The target is a DUF3828 domain-containing protein from Flavobacterium.

Target sequence: MRYFLILLFLMTSCKESSNSKFENIKSLPNRDYEVALKFINDYNKDFFSPHSESLEWLSKNKTITQNLLQRYKQMLDSAKIADPELGLDFDPIINGQDSDEQGFEIKKIDSILGYVTVSGKSAPNFEIVLKVIEKNGVTLVDGSGVINIPKSKRPKY

Starting antibody Fv, with the heavy and light chains each numbered sequentially: VH: QVHLQQSGAELLRPGTSVKMSCKASGYTFTDYNIGWTKQRPGHGLEWIGDIDPLNGNTNYNEKFKGKATLTADKSSSTAYMQFSSLTSEDSAIYYCARDPDEDRDLIGMGYWGQGTSVTVSS VL: DIILTQDELSNPVTSGESVSISCRSSKSLLYKGKVSLLNWFLQRPGQSPQLLIYLVSELFSGVSDRFSGSGSGTDFTLEISRVKAEDVGVYYCQQSLEFPYTFGGGTKLEIK

The two are predicted to dock like this:
Amino acid sequence: MRYFLILLFLMTSCKESSNSKFENIKSLPNRDYEVALKFINDYNKDFFSPHSESLEWLSKNKTITQNLLQRYKQMLDSAKIADPELGLDFDPIINGQDSDEQGFEIKKIDSILGYVTVSGKSAPNFEIVLKVIEKNGVTLVDGSGVINIPKSKRPKY
Amino acid sequence: QVHLQQSGAELLRPGTSVKMSCKASGYTFTDYNIGWTKQRPGHGLEWIGDIDPLNGNTNYNEKFKGKATLTADKSSSTAYMQFSSLTSEDSAIYYCARDPDEDRDLIGMGYWGQGTSVTVSS
Amino acid sequence: DIILTQDELSNPVTSGESVSISCRSSKSLLYKGKVSLLNWFLQRPGQSPQLLIYLVSELFSGVSDRFSGSGSGTDFTLEISRVKAEDVGVYYCQQSLEFPYTFGGGTKLEIK
């Protein structure tokens, strides 16, 4: 039912874009921001699971872009070169060493730039910023935490 | 590492066509648009158009419609630009460029090929 | 089409100085009341252009923090602190608000 209302708003946007023959400005992509929330909560469940393997989990995830996955791999590889004993000492998807086991809820959405800020349900000061894009009518997560999130967009505390 | 390797220099006669290539490596070719830019001495940079390699959708600068044709071959991870009915005004360096990683919906032309020099003369 | 105007630098710059490069747009580049879609490129002699700054003020990956951008709407500035020999080249502003994308005429930076 909720996604049918979103589709109805898409049809309204299509009516507006029928006038776009005379408008050169880019239209807003149609993004489903709940995709970001589902992704980070699913990631968080794996984060707390026994024998968690985040790279393997991300490799099988269908809601992220290959760009996100490749940047994550590059960060792991670079950290291992820089410190072969420790490698990467934080989780770049959550931008932290720990997370909120109770999960996340949406705190704010930048619908123009495609950023979603989520906060921990039991730790509301713990925030993660995600980036979503639209490709061929499908919403995908293209950034999370430190991956593809400009420093200016990341949480400050 | 993202790399765009462009085809070699071309010396061509007026009235002919040229098809230049831009071979992508180090990323998933269909995830990013490829843009094309013309640079003539004394004329700066001109955006020609772009292509989405996933679906073949293009945007053209009106100035180059009918002149430039943009295509992409998924199987070889290669974008192409063809110019028809060459004149001396087409003598330039032509660049391909892939979108950047961050905020790519709104930017364009983050990673550039080395350029293809085209010379059209008698 | 959106016209971007860049002024020439009056004089070559002394190494270690700061320099400001201006870009003016014929129409507002503000996108949906949020951010101006103005980007900066450097083309060093004999090289391809390279992205320096996107969306007015965001540093592209691997670009020195000696570069910074500011401005809004129609007036934009690229700042280069502690200018080095490697900064020599032509600086272009470019708008990505609407098709066709357009570039400024370029500003040449020389060191004396």
């Amino acid at each position: 039912m909720r996604y049918f209302l979103i589709l109805l708003f898409l049809m309204t946007s299509c009516k507006e874009s029928s006038n776009s023959k005379f408008e050169n400005i880019k239209s807003l992509p149609n993004r489903d921001y709940e995709v970001a929330l589902k992704f980070i909560n699913d990631y968080n469940k794996d984060f707390f699971s026994p024998h968690s393997e985040s790279l393997e989990w991300l490799s099988k995830n269908k809601t992220i872009t290959q760009n996100l996955l490749q940047r994550y791999k590059q960060m792991l590889d670079s950290a291992k070169i820089a410190d072969p004993e420790l490698g990467l000492d934080f989780d770049p998807i959550i931008n932290g060493q720990d997370s909120d086991e109770q999960g996340f809820e949406i705190k704010k959405i930048d619908s123009i730039l495609g950023y979603v800020t989520v906060s921990g349900k039991s730790a509301p000061n713990f925030e993660i910023v995600l980036k979503v894009i639209e490709k061929n009518g499908v919403t995908l997560v293209d950034g999370s935490g430190v991956i593809n999130i400009p420093k200016s967009k990341r949480p400050k505390y | 590492q993202v790399h765009l390797q462009q085809s070699g220099a071309e010396l061509l006669r007026p009235g002919t066509s040229v098809k230049m290539s831009c071979k992508a490596s180090g990323y998933t070719f269909t995830d990013y648009n490829i843009g094309w830019t013309k640079q003539r001495p004394g004329h700066g940079l001109e955006w020609i158009g772009d292509i989405d390699p996933l679906n073949g959708n293009t945007n053209y600068n009106e100035k180059f419609k009918g002149k430039a044709t943009l295509t992409a071959d998924k199987s070889s991870s290669t974008a192409y630009m063809q110019f028809s009915s060459l004149t001396s005004e087409d003598s330039a360096i032509y660049y391909c460029a892939r979108d950047p990683d961050e905020d790519r919906d709104l930017i364009g032309m983050g990673y550039w090929g080395q350029g293809t020099s085209v010379t059209v003369s008698s | 089409d959106i016209i971007l105007t860049q002024d020439e630098l009056s004089n070559p710059v002394t190494s270690g100085e700061s320099v400001s490069i201006s870009c003016r747009s014929s129409k507002s580049l503000l996108y949906k009341g949020k951010v101006s879609l103005l980007n900066w490129f450097l083309q060093r002699p004999g090289q391809s252009p390279q992205l320096l700054i996107y969306l007015v003020s965001e540093l592209f990956s691997g670009v020195s923090d000696r570069f910074s951008g500011s401005g809004s709407g129609t007036d934009f500035t690229l700042e280069i602190s502690r200018v080095k020999a490697e900064d020599v080249g032509v600086y272009y502003c470019q708008q990505s608000l609407e098709f066709p994308y357009t570039f400024g005429g370029g500003t040449k930076l020389e060191i004396k």

Every structure and every change in binding here is a computed prediction, unconfirmed by measurement.

Our first trial changes light tyrosine 54 to isoleucine, at a framework position that only grazes the target's Pro150. With this substitution, the complex is predicted to form less readily than with the parent, our best design so far. The isoleucine finds no steady contact, and heavy Glu102 leaves target Asn148, although light Tyr31 gains a hydrogen bond. The tyrosine may help support neighbouring loops.

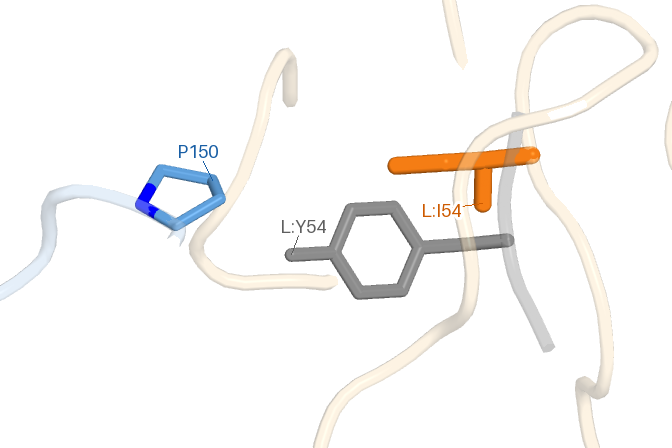
Light tyrosine 54 to isoleucine beside Pro150, with the old side chain gray, the new one orange and target residues blue. Here and below, any dashes link polar atoms that lie close in one sampled model; the text follows the consensus of the predictions, so the two can differ.

Next is heavy aspartate 105 to proline, in CDR-H3, where the aspartate forms a salt bridge with target Arg31. Set against the parent, the variant's predicted binding is far inferior. No reliable pose emerges. Proline removes the charge and constrains the backbone, and either could matter.

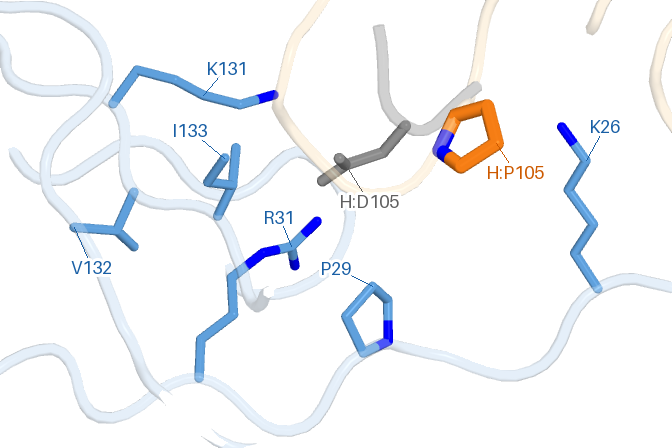
Heavy aspartate 105 to proline, laid onto the parent's pose near target Arg31, Lys131 and Ile133.

In CDR-L3, we try light serine 96 to tyrosine. The serine's backbone hydrogen-bonds to target Lys26. The prediction classes this mutant as strongly affinity-reducing. It cannot be placed with confidence. Tyrosine has the same backbone atoms, so I suspect the ring simply lacks room.

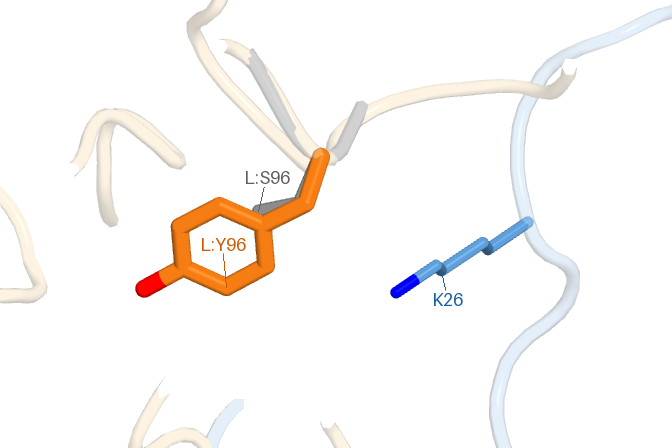
Light serine 96 to tyrosine, laid onto the parent's pose beside target Lys26.

Now take heavy aspartate 105 to serine, again at the partner of target Arg31. Against the target, this makes for a worse predicted binder. The pose is uncertain here too. Serine is small and polar, which points to the missing charge as the problem.

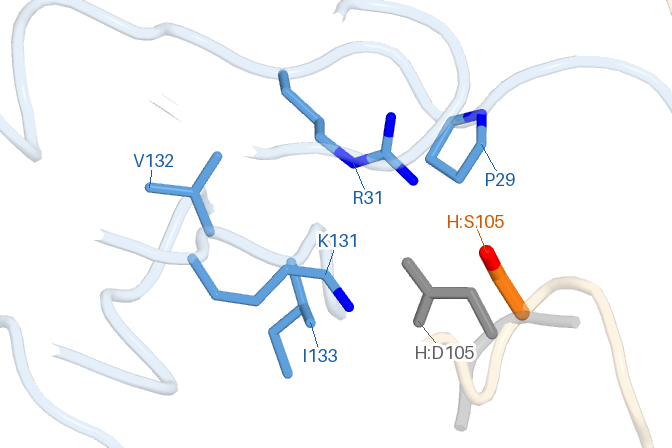
Heavy aspartate 105 to serine, near target Arg31, Lys131 and Ile133.

Heavy aspartate 105 to arginine reverses the charge facing target Arg31. For this substitution, computed binding is much lower. There is no dependable pose, and repulsion plausibly adds to the loss of the salt bridge. The parent keeps its aspartate.

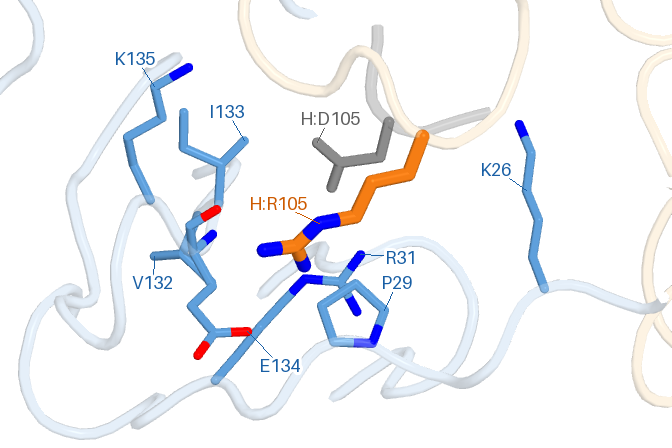
Heavy aspartate 105 to arginine, laid onto the parent's pose near target Lys26, Arg31 and Lys135.

We move to CDR-H2 for heavy leucine 54 to tyrosine. The leucine rests against target Lys135 and Asn136. If the binder takes this substitution, the complex is expected to form more readily. Tyrosine keeps both contacts, and heavy Asp101 gains a backbone hydrogen bond to target Asn67. A broad ring with a polar tip may suit this polar surface better than leucine does. This variant becomes the parent.

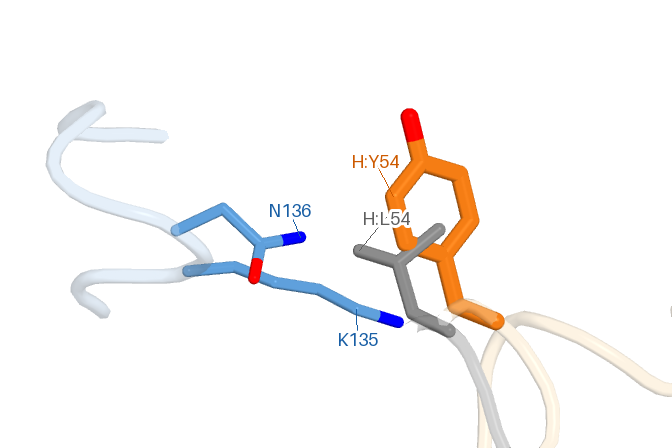
Heavy leucine 54 to tyrosine, with target Lys135 and Asn136.

Back in CDR-H3 comes heavy aspartate 103 to phenylalanine. The aspartate hydrogen-bonds to target Tyr115 and pairs with Lys131. Compared with the new parent, modelled binding proves far inferior. The variant has no convincing pose, probably because a nonpolar ring can replace neither interaction.

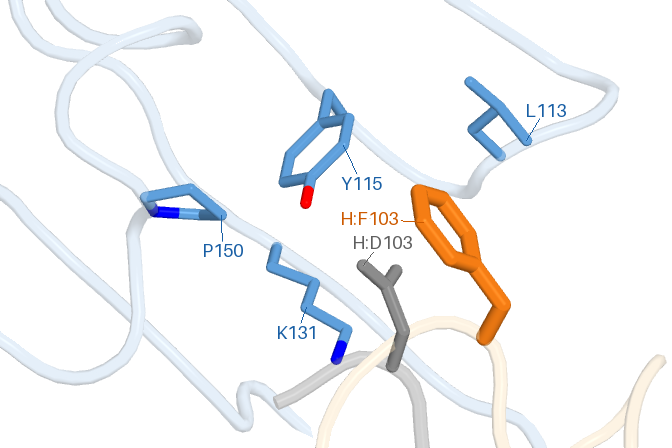
Heavy aspartate 103 to phenylalanine, near target Tyr115 and Lys131.

In the same loop, we change heavy aspartate 101 to leucine. This aspartate lies against target Arg71 in a salt bridge, while its backbone bonds to Asn67. The mutant's predicted classification is strongly affinity-reducing. Its placement is unresolved. Leucine is similar in shape but offers the arginine no countercharge.

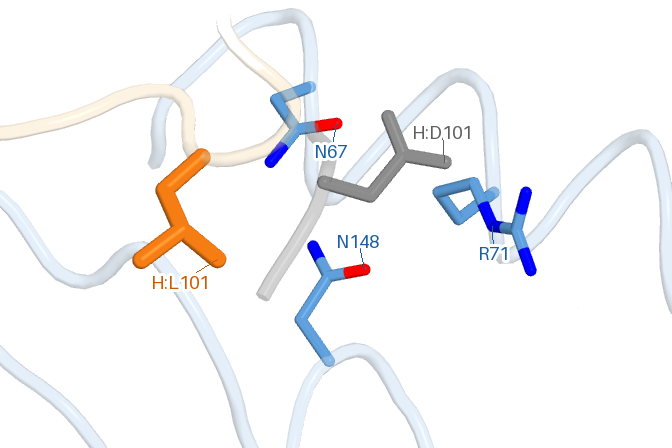
Heavy aspartate 101 to leucine, laid onto the parent's pose near target Asn67, Arg71 and Asn148.

Heavy aspartate 101 to glutamine puts a neutral amide at that same contact with target Arg71. In the prediction, this makes for a much worse binder. Again no pose can be trusted. Hydrogen-bonding ability alone seems insufficient, though glutamine's extra length could also contribute.

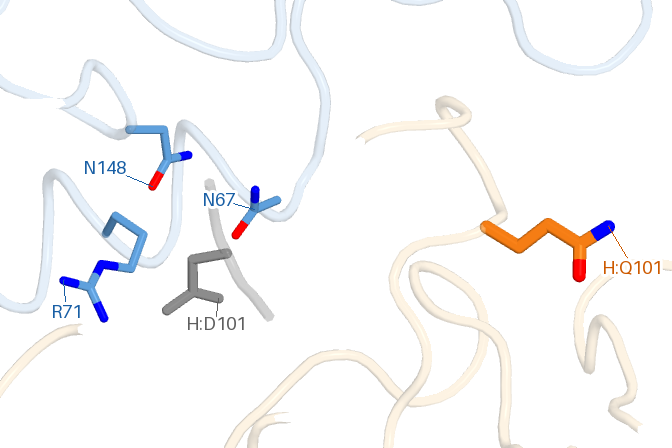
Heavy aspartate 101 to glutamine, laid onto the parent's pose near target Asn67, Arg71 and Asn148.

Further along CDR-H3 is heavy leucine 106 to phenylalanine, where the leucine just brushes target Lys26 and Leu113. Here, predicted binding is lower. The ring settles against target Ile112 and Leu113, and new hydrogen bonds reach Lys26. However, heavy Thr28 leaves target Gln66, heavy Glu102 leaves Pro150, and heavy Asp101 loses its backbone bond to Asn67. The added bulk may shift the antibody, trading contacts elsewhere for local ones.

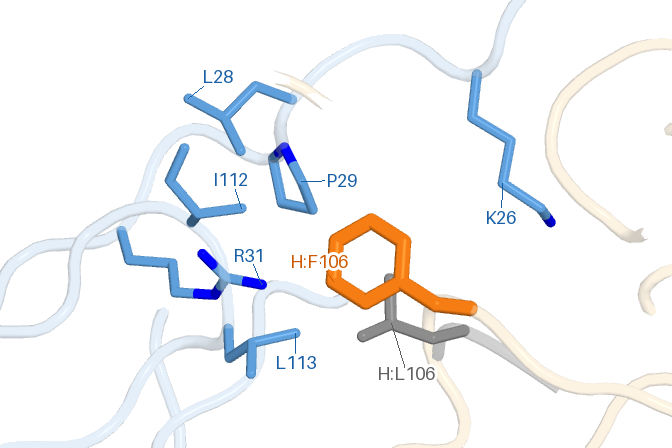
Heavy leucine 106 to phenylalanine, near target Lys26, Ile112 and Leu113.

In CDR-H1, we try heavy tyrosine 32 to serine. The tyrosine both leans on and hydrogen-bonds to target Asn67. With this change, the complex is predicted to form far less readily. Serine makes only a glancing contact with target Lys135. Despite new polar contacts elsewhere, heavy Asp101 loses its bond to Asn67, and heavy Glu102 leaves target Asn148 and Pro150. Serine keeps a hydroxyl but apparently lacks the reach to use it.

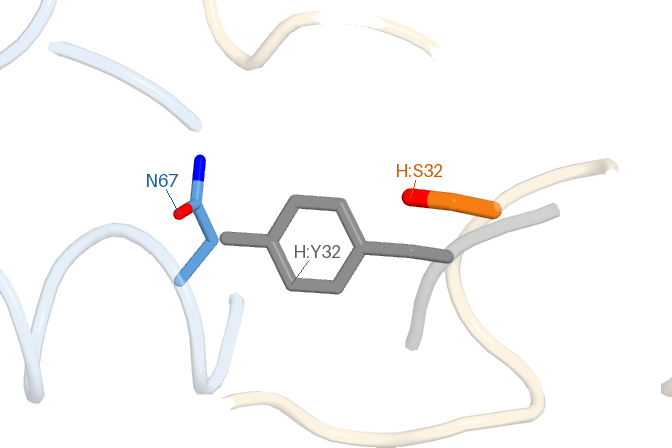
Heavy tyrosine 32 to serine, beside target Asn67.

Heavy aspartate 101 to serine brings us back to the salt bridge with target Arg71. Beside the parent, this variant's computed binding is far inferior. It has no credible pose. Hydrophobic, longer polar and smaller polar replacements all fare alike, so the negative charge is the likeliest requirement.

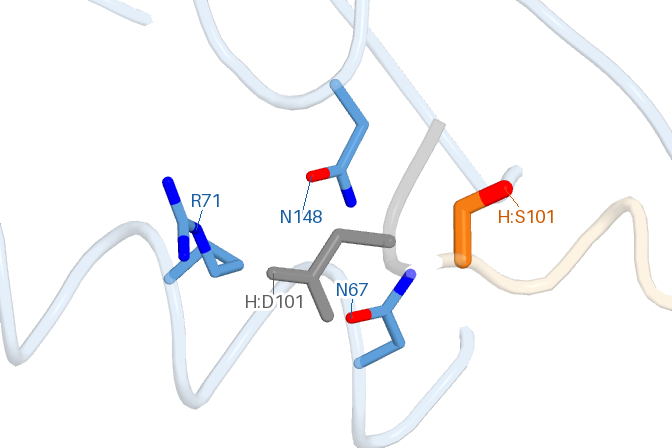
Heavy aspartate 101 to serine, laid onto the parent's pose near target Asn67, Arg71 and Asn148.

Consider heavy tyrosine 27 to aspartate, in CDR-H1, where the tyrosine scarcely meets target Gln70. This mutant is classed as strongly affinity-reducing in the prediction. No clear pose results. So faint a contact does not explain the loss; perhaps the ring holds the loop in shape.

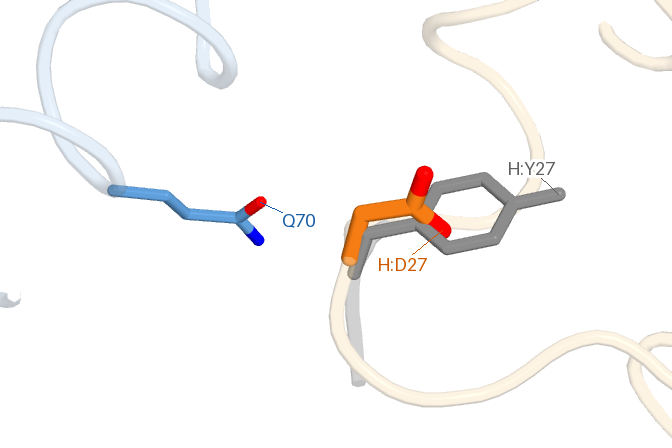
Heavy tyrosine 27 to aspartate, laid onto the parent's pose beside target Gln70.

We turn to light phenylalanine 99 to valine, in CDR-L3, which shares a backbone-to-backbone hydrogen bond with target Asn24. Against the target, valine makes for a better predicted binder. It keeps that bond and also nestles against Asn24. Heavy Arg104 gains contact with target Asn67, while light Tyr101 stops packing against Lys26. A compact, branched side chain may let the two backbones sit together more comfortably. This becomes the parent, with heavy Tyr54 carried along.

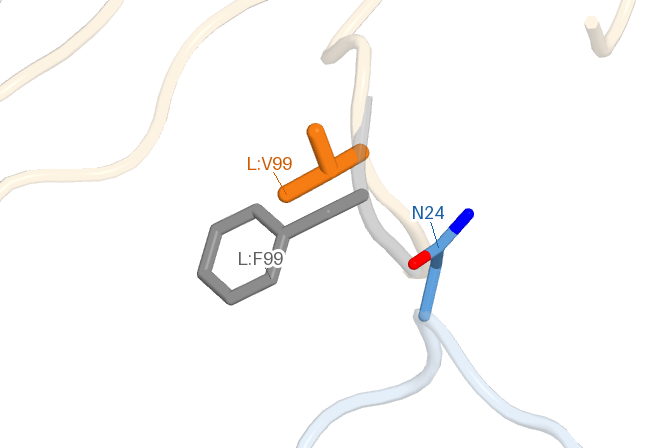
Light phenylalanine 99 to valine, beside target Asn24.

In CDR-L1, we change light lysine 34 to methionine. The lysine forms a salt bridge with target Asp110 and lies along Ile112 and Leu113. For this substitution, expected binding is much lower. Of those partners, methionine retains only Ile112. Light Tyr101 regains its packing, but heavy Arg104 and Asp105 lose contact with target Asn67 and Ile133, respectively. Methionine mimics lysine's greasy stem, so the charged tip is probably what is missed.

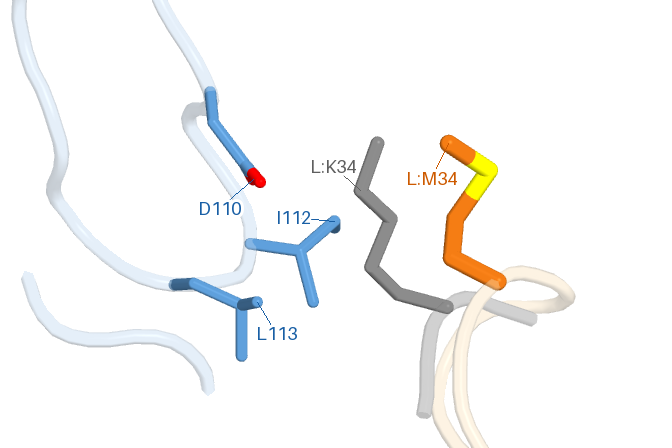
Light lysine 34 to methionine, with target Asp110, Ile112 and Leu113.

Then comes heavy glutamate 102 to tyrosine, in CDR-H3, where the glutamate sits against target Asn148 and Pro150. If the binder takes this substitution, the complex is predicted to form less readily. Tyrosine keeps both contacts and adds Ile149, and heavy Asp52 pairs with target Lys135. Yet heavy Asp101 loses its backbone bond to target Asn67, heavy Arg104 leaves that same residue, and heavy Asp105 leaves Ile133. The ring may push its own loop out of position.

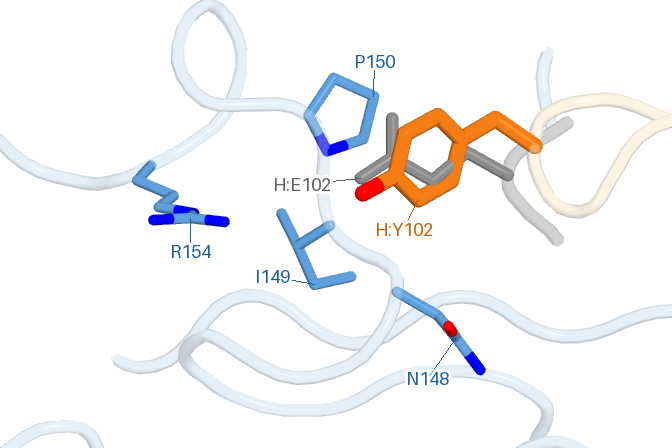
Heavy glutamate 102 to tyrosine, near target Asn148, Ile149 and Pro150.

The best design therefore combines heavy leucine 54 to tyrosine with light phenylalanine 99 to valine. It is predicted to bind far better than the start, with moderate confidence in the modelled interface.

Final sequence: VH: QVHLQQSGAELLRPGTSVKMSCKASGYTFTDYNIGWTKQRPGHGLEWIGDIDPYNGNTNYNEKFKGKATLTADKSSSTAYMQFSSLTSEDSAIYYCARDPDEDRDLIGMGYWGQGTSVTVSS VL: DIILTQDELSNPVTSGESVSISCRSSKSLLYKGKVSLLNWFLQRPGQSPQLLIYLVSELFSGVSDRFSGSGSGTDFTLEISRVKAEDVGVYYCQQSLEVPYTFGGGTKLEIK

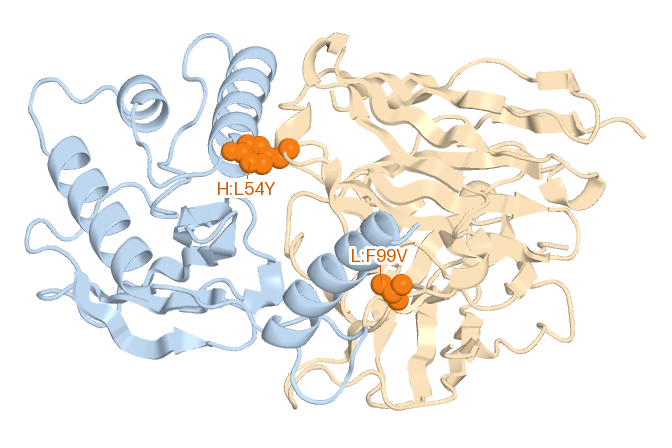
The whole final complex, with the target pale blue, the binder pale orange and side chains that differ from the start as orange spheres.

So what does this target want? The predictions favor an acidic CDR-H3, with heavy Asp101 facing target Arg71, heavy Asp103 facing Tyr115 and Lys131, and heavy Asp105 facing Arg31 and Lys131. They favor a positive charge at light 34 for target Asp110, and a tyrosine at heavy 32 to reach Asn67. At the edges, they prefer tyrosine at heavy 54 against target Asn136 and compact valine at light 99, where CDR-L3 runs alongside target residues 24 to 26.

They argue against neutralizing those charges, and against aromatic bulk at light 96, heavy 102 or heavy 106, even where it adds local contacts. They also favor keeping the tyrosines at heavy 27 and light 54, which hardly touch the target but may support the loops that do.